# Side-chain changes in a minibinder against an alpha/beta hydrolase

The starting design is a helical minibinder of 74 residues that rests against its target, an alpha/beta hydrolase, mainly through its first helix.

Target sequence: MEHIIFVHSASEQTEHTGSNPLLSTIQAEDYIWHKKSYPRDKGQVYELWVKPLIDSFNEIDDNEPVTLIGHSFGGTVIMKYLTENQVTQPIKQVILIGSPFFGCDEKFSDSNNKLREDAYQFIDVPVTHIQSKDDDRVDIRHQSCWKNAIPDIHLITKENGKHEFHKGIKELNNLLDKSNHS

Starting binder sequence: MELEREEFFAFAEIKRILLRQGGFSAEEVREAFERDPELLEAGRRFLRRLEEYRGRFPPAETFEAFLERVRARR

Predicted complex (target, then binder):
Amino acid sequence: MEHIIFVHSASEQTEHTGSNPLLSTIQAEDYIWHKKSYPRDKGQVYELWVKPLIDSFNEIDDNEPVTLIGHSFGGTVIMKYLTENQVTQPIKQVILIGSPFFGCDEKFSDSNNKLREDAYQFIDVPVTHIQSKDDDRVDIRHQSCWKNAIPDIHLITKENGKHEFHKGIKELNNLLDKSNHS
Amino acid sequence: MELEREEFFAFAEIKRILLRQGGFSAEEVREAFERDPELLEAGRRFLRRLEEYRGRFPPAETFEAFLERVRARR
């Protein structure tokens, strides 16, 4: 059995806001989804957000593969967790969507959300970062910050889609299509 | 290092093997692959042989030869 853990963005989550419009466009069959609610009321706080992520891993058997998908701050939380902790499950890939790299600019500067400076030494899974040039919440230069920290990161840069990608991401569906990874 | 999509996933799998079984650091792997432009294809040949054997018993000389090539480049 293969699993997807999805960590939503830090914005308000309604049918039409946050990550749900993007989620509605994802074509991913034969996955067990883990879509917990993450605590937004204190803002972007890794220490609070990591708790539901740990709960998701605890629900998954040790030998069942996991794909992690993070939207915006959700991707930051995933990367910090994976580089600071060991998980028992095989990680198939990590997909980051518009995720800020903390330390890249003043808007995203809280040191409690930053990766360790040696984080690259702890990354042994494929990581893809997808962002649009017209992202109105995270400057596209964050992709350069991610690449500097993780030299083998796979970058996908879209011309359009804004931060929330309400019309979906074709490349995301391709990454989740099991026939492309056999 | 700029890789096409298929090469990216192959590289990630090769890196995992080198880190977990070969005793390399992530930086050693990055530097080796930058110094030897043919190393990625050597690693892909190893992965294809591993798949043929279903991970059981690939030819020892192929695995050791790949490790030695990586060691020579760090």

All structures and outcomes here are computed predictions, plausible but unconfirmed by measurement.

On the binder's first helix, F8, F9 and A12 gather around the target's P126. Further along, binder K15 forms a salt bridge with target D152, and binder R20 forms another with target D124. The second helix sets A26 against the target's Y120 and Q121, and R30 against its P151.

## L19F

Does L19F do anything to binding at all? Yes, it is predicted to weaken it greatly. On the first helix, L19 only grazes the target's loop residues I123 and D124. With phenylalanine there, the binder has no reliable placement, perhaps because a rigid ring fits poorly against the loop.

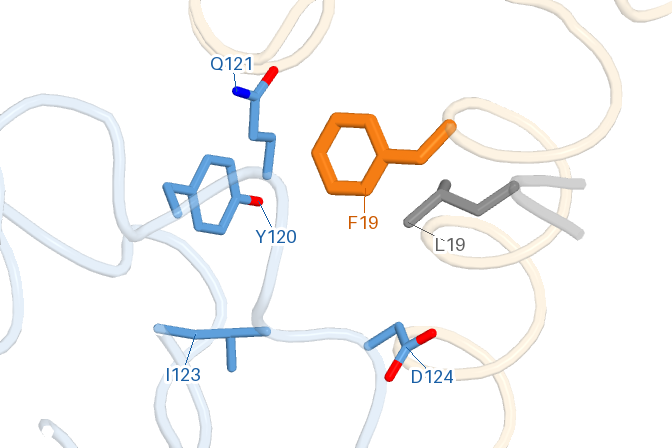
L19F near target Y120, Q121, I123 and D124, with the old side chain gray, the new one orange and target residues blue. Throughout, dashed lines are the polar contacts of just the one model drawn; the text follows the consensus of the predictions, so the two can differ.

## L19K and E27W

Is L19K with E27W an upgrade or a downgrade? A large downgrade in predicted binding. One change puts a charge beside the target's loop, and the other adds bulk on the second helix, where E27 skims target Y120 and Q121. No convincing complex forms, and either change could be responsible.

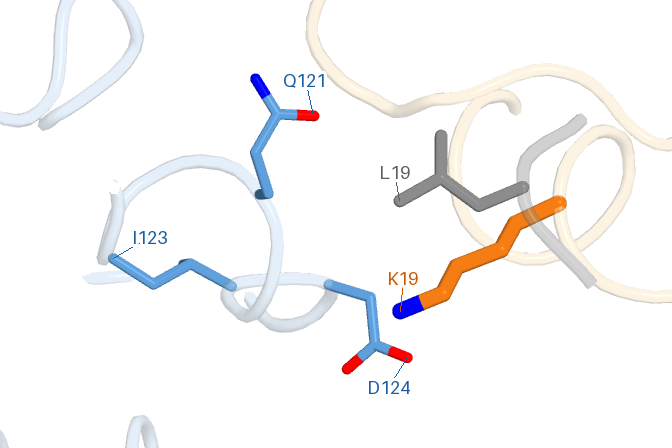
L19K, laid onto the earlier design's pose, near target Q121, I123 and D124.

## L19M

What would you expect from L19M? Expect stronger binding, probably. Methionine packs against target D124, which leucine hardly reaches, although binder F8 loses contact with target V127. A flexible, unbranched chain may follow the loop more easily. This variant becomes the best design so far.

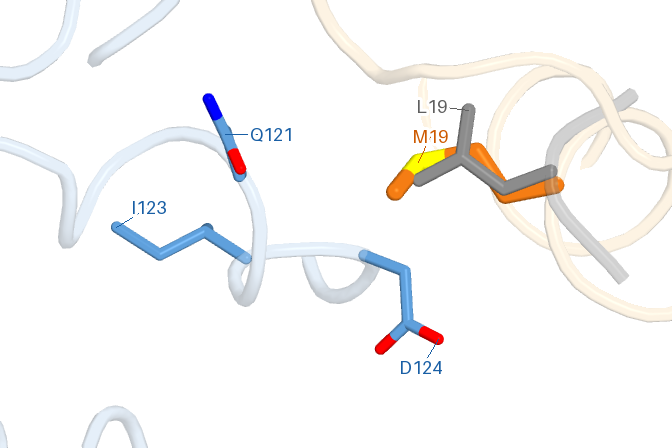
L19M near target Q121, I123 and D124.

## F9Y

In what direction, if any, would F9Y move binding? Downward, the prediction says. On the first helix, F9 lies against target Q93, P126, L175 and H181. Tyrosine keeps P126 and L175 and hydrogen-bonds to Q93, but gives up the packing on Q93 and H181. The new bond apparently does not repay that loss.

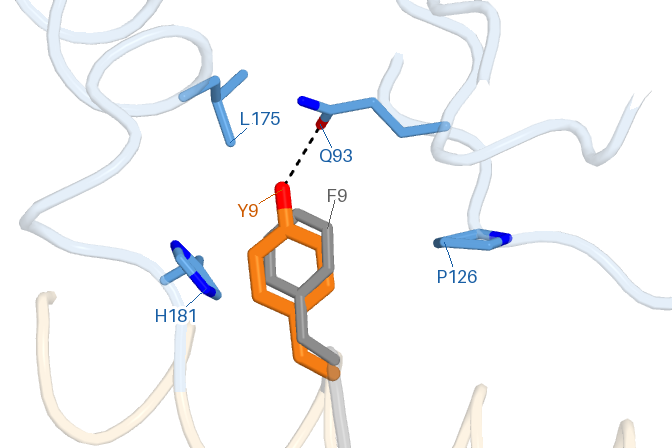
F9Y among target Q93, P126, L175 and H181.

## K15M

Does K15M leave affinity intact? No, predicted affinity drops sharply, and the binder's position becomes uncertain. K15 pairs with target D152 and donates a hydrogen bond to the backbone of target I123. Methionine has a similar shape but can do neither, which likely explains the loss.

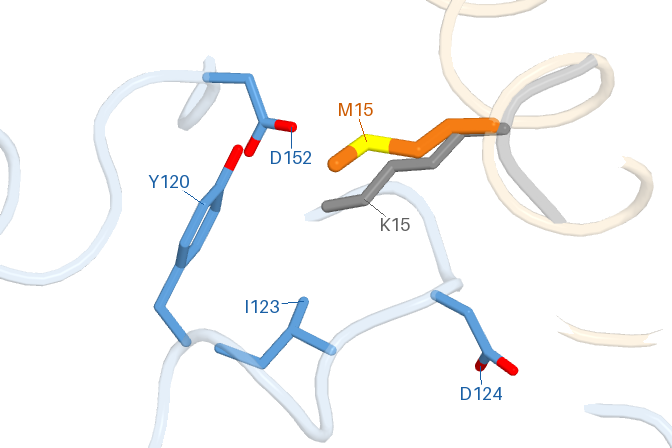
K15M, laid onto the earlier pose, near target I123 and D152.

## F8T and R20Q

Do F8T and R20Q together affect binding? Yes, modelled binding is far weaker, with no dependable docking. Threonine is much smaller than the ring that covers target P126 and H154, and neutral glutamine cannot form a salt bridge with target D124. Their separate costs are unknown.

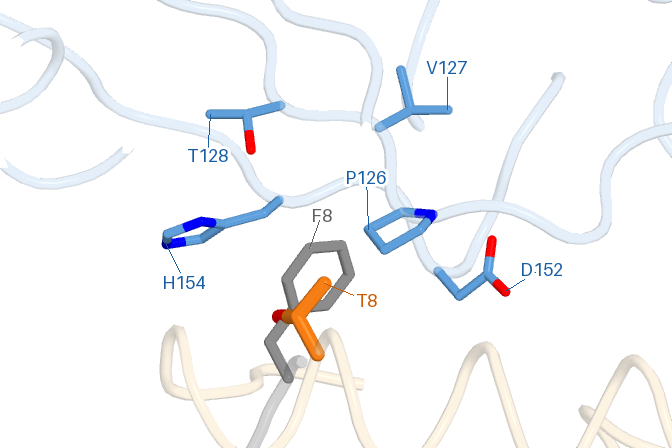
F8T near target P126, V127 and H154.

## F11V and R30E

Is F11V with R30E a step up or down? A long step down in predicted binding, leaving no clear bound arrangement. Valine shortens the side chain resting on target D152. Glutamate replaces the arginine lying on target P151 and might repel the neighboring D152. Either or both could matter.

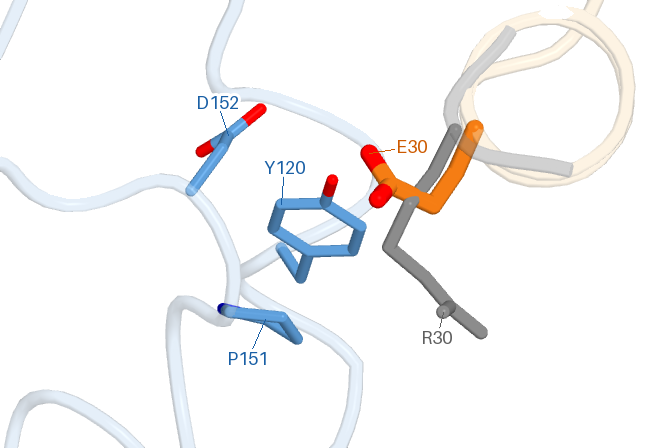
R30E, laid onto the earlier pose, near target Y120, P151 and D152.

## R5L

What should you expect if R5L is applied? Expect stronger binding. Near the start of the first helix, R5 initially touches target H154, but in the best design so far it hydrogen-bonds to the backbone of target N174 and leans on L175. Leucine packs against both N174 and L175, while binder F9 loses its L175 contact. This patch seems to favor nonpolar packing over the hydrogen bond. R5L is carried forward with L19M.

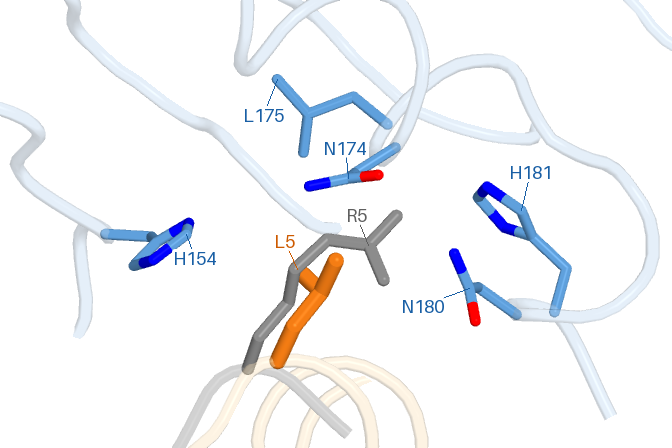
R5L near target H154, N174 and L175.

## F8V

Which way, if any, would F8V move binding? Downward, as modelled. Valine still touches target H154 but no longer P126, probably because it is too short to span them. Elsewhere, binder F9 regains target L175, and binder R16 loses the hydrogen bond it has been making to the backbone of target I91.

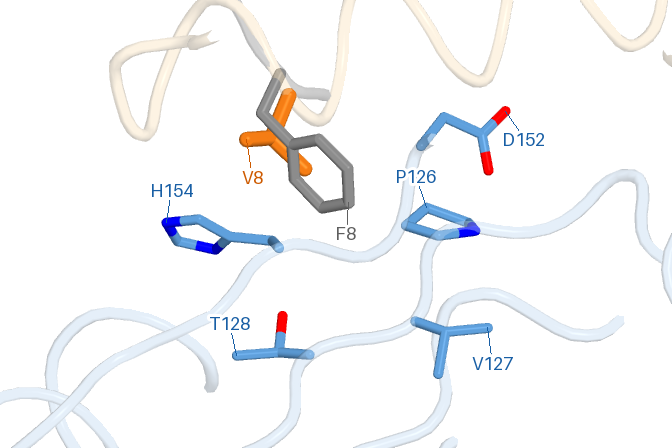
F8V near target P126, V127 and H154.

## K15W and R20K

Is affinity intact after K15W and R20K? No, computed affinity falls steeply, and the binder cannot be placed with confidence. Lysine keeps a positive charge at position 20 for target D124, whereas bulky tryptophan removes the charge facing target D152. K15W is the likelier cause, given K15M, but this variant does not isolate it.

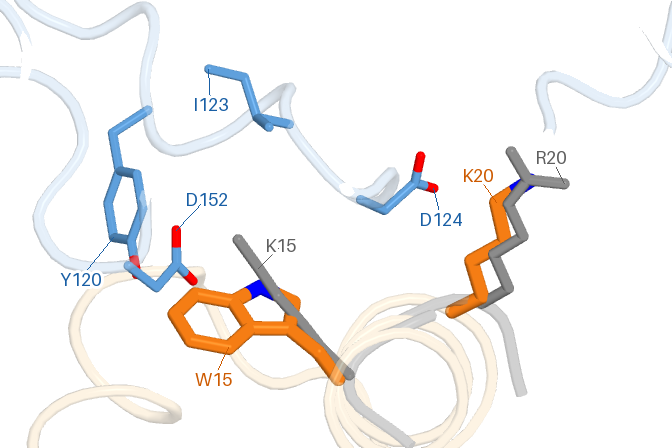
K15W and R20K, laid onto the earlier pose, near target I123, D124 and D152.

## A12S

Does A12S do anything to binding? Not really, it is predicted to be about neutral. Both small side chains sit against target P126, so a hydroxyl seems tolerated. The backbone of binder A26 picks up a hydrogen bond to target Q121 without evident benefit, and alanine stays.

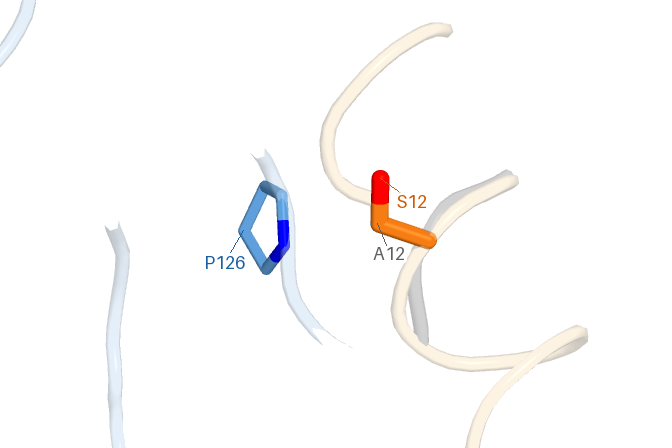
A12S beside target P126.

## K15N

Is the K15N variant an upgrade or a downgrade? A severe downgrade in modelled binding, with no settled position on the target. Asparagine can donate hydrogen bonds, but it is uncharged and probably too short to link target D152 and the I123 backbone as lysine does.

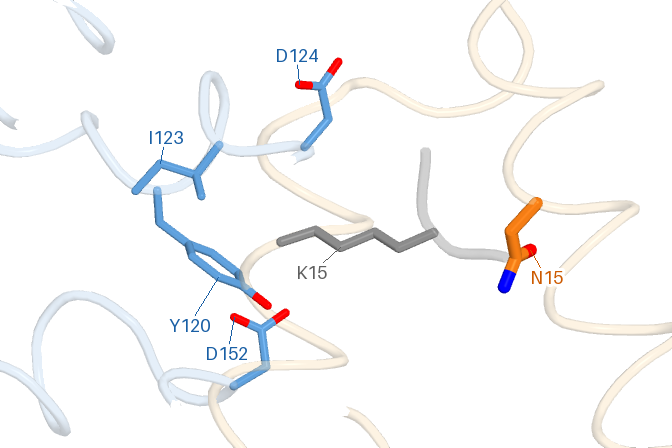
K15N, laid onto the earlier pose, near target I123 and D152.

## F11Y and R73A

What would you expect from F11Y with R73A? Expect stronger binding, most likely. Tyrosine keeps the ring against target D152 and adds a hydrogen bond to it. Binder position 73, on the fourth helix, has no lasting target contact before or after. The contacts point toward F11Y, though neither change is tested alone. Both join the best design so far.

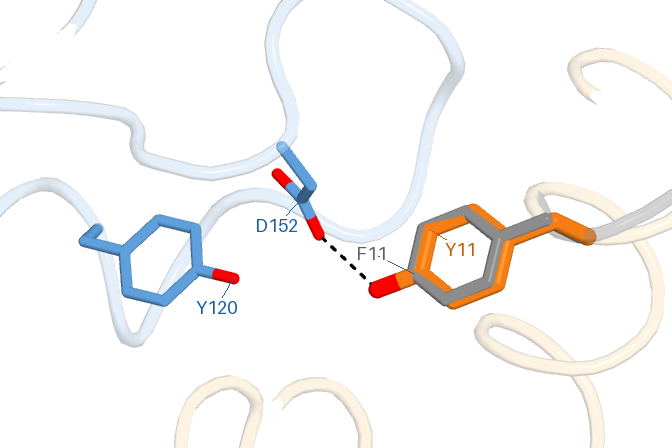
F11Y near target Y120 and D152.

## K15E

In what direction would K15E move binding? Far downward, by prediction, with no trustworthy complex. Glutamate cannot donate lysine's hydrogen bond to the backbone of target I123, and it presumably turns attraction to target D152 into repulsion.

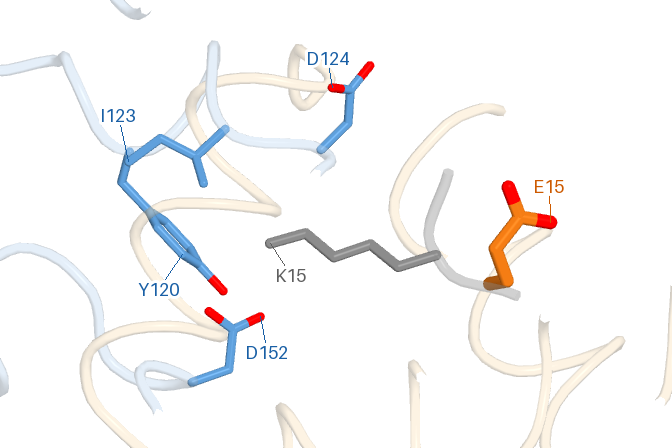
K15E, laid onto the earlier pose, near target I123 and D152.

## F8M

Does F8M leave affinity intact? No, predicted affinity drops. Like valine, methionine holds target H154 and loses P126, although binder L5 gains contact with target N180. Length alone seems insufficient here, and a broad, flat ring may be what covers both residues.

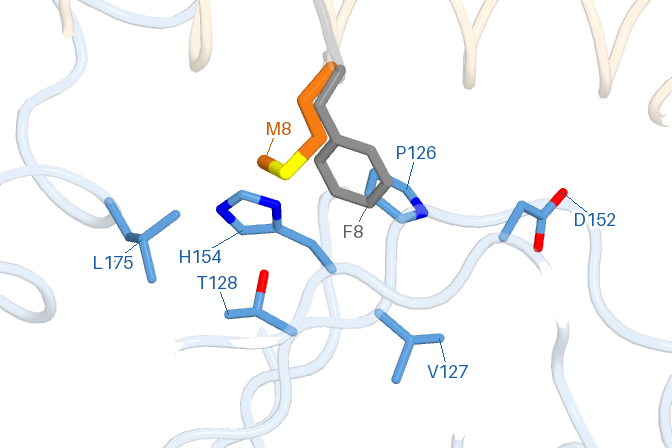
F8M near target P126, H154 and L175.

## Y11L and K15R

Do Y11L and K15R make any difference? Yes, they greatly weaken predicted binding. Leucine loses tyrosine's packing and hydrogen bond with target D152. Arginine keeps lysine's interactions, packs on D152 and adds a hydrogen bond to target Y120, while binder L5 reaches target N180. Losing the tyrosine may outweigh these gains, or arginine may carry a cost that the contacts do not show.

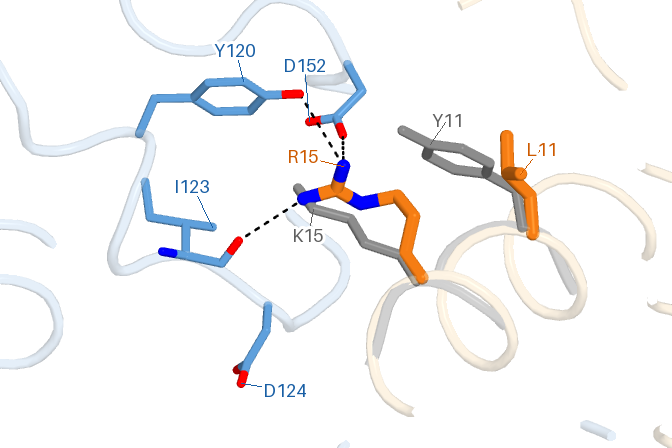
Y11L and K15R near target Y120, I123 and D152.

## M19Y

Is M19Y an upgrade or a downgrade? A large downgrade in computed binding. Methionine lies against target D124, whereas the tyrosine variant finds no reliable fit. As with phenylalanine, a ring seems too bulky or rigid for this spot, and methionine stays.

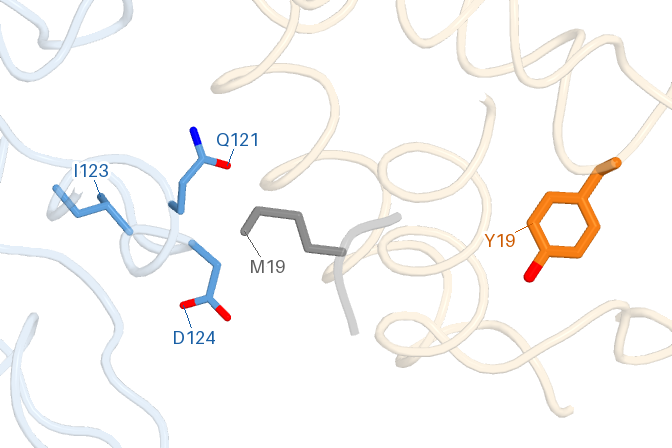
M19Y, laid onto the earlier pose, near target Q121, I123 and D124.

## R5L, F11Y, L19M and R73A together

Which design ranks highest overall? The one carrying R5L, F11Y, L19M and R73A. Its interface is modelled with confidence, and its predicted binding is far better than the starting design's.

Final binder sequence: MELELEEFFAYAEIKRILMRQGGFSAEEVREAFERDPELLEAGRRFLRRLEEYRGRFPPAETFEAFLERVRAAR

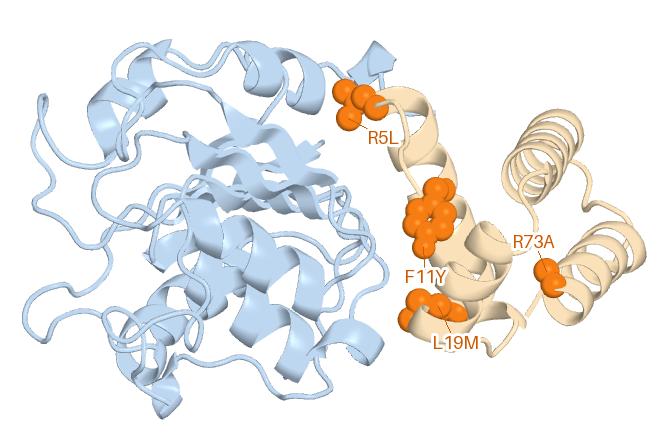
The whole final complex, with the target pale blue, the binder pale orange and side chains that differ from the start as orange spheres.

So what does this target want from a binder? The predictions favor a first helix that is nonpolar toward its start, with leucine at 5 against target N174 and L175. Around target P126, they favor phenylalanines at 8 and 9 and accept either alanine or serine at 12.

Near the target's aspartates, they favor lysine at 15, linking D152 to the I123 backbone, and probably tyrosine at 11, also bonding to D152. Flexible methionine at 19 suits target D124. The binder also keeps R20 against D124 and R30 against target P151, though neither is changed alone.

The predictions argue against rings at binder position 19, smaller side chains at 8 and tyrosine at 9. Most consistently, they argue against replacing K15, since every variant without it fares far worse.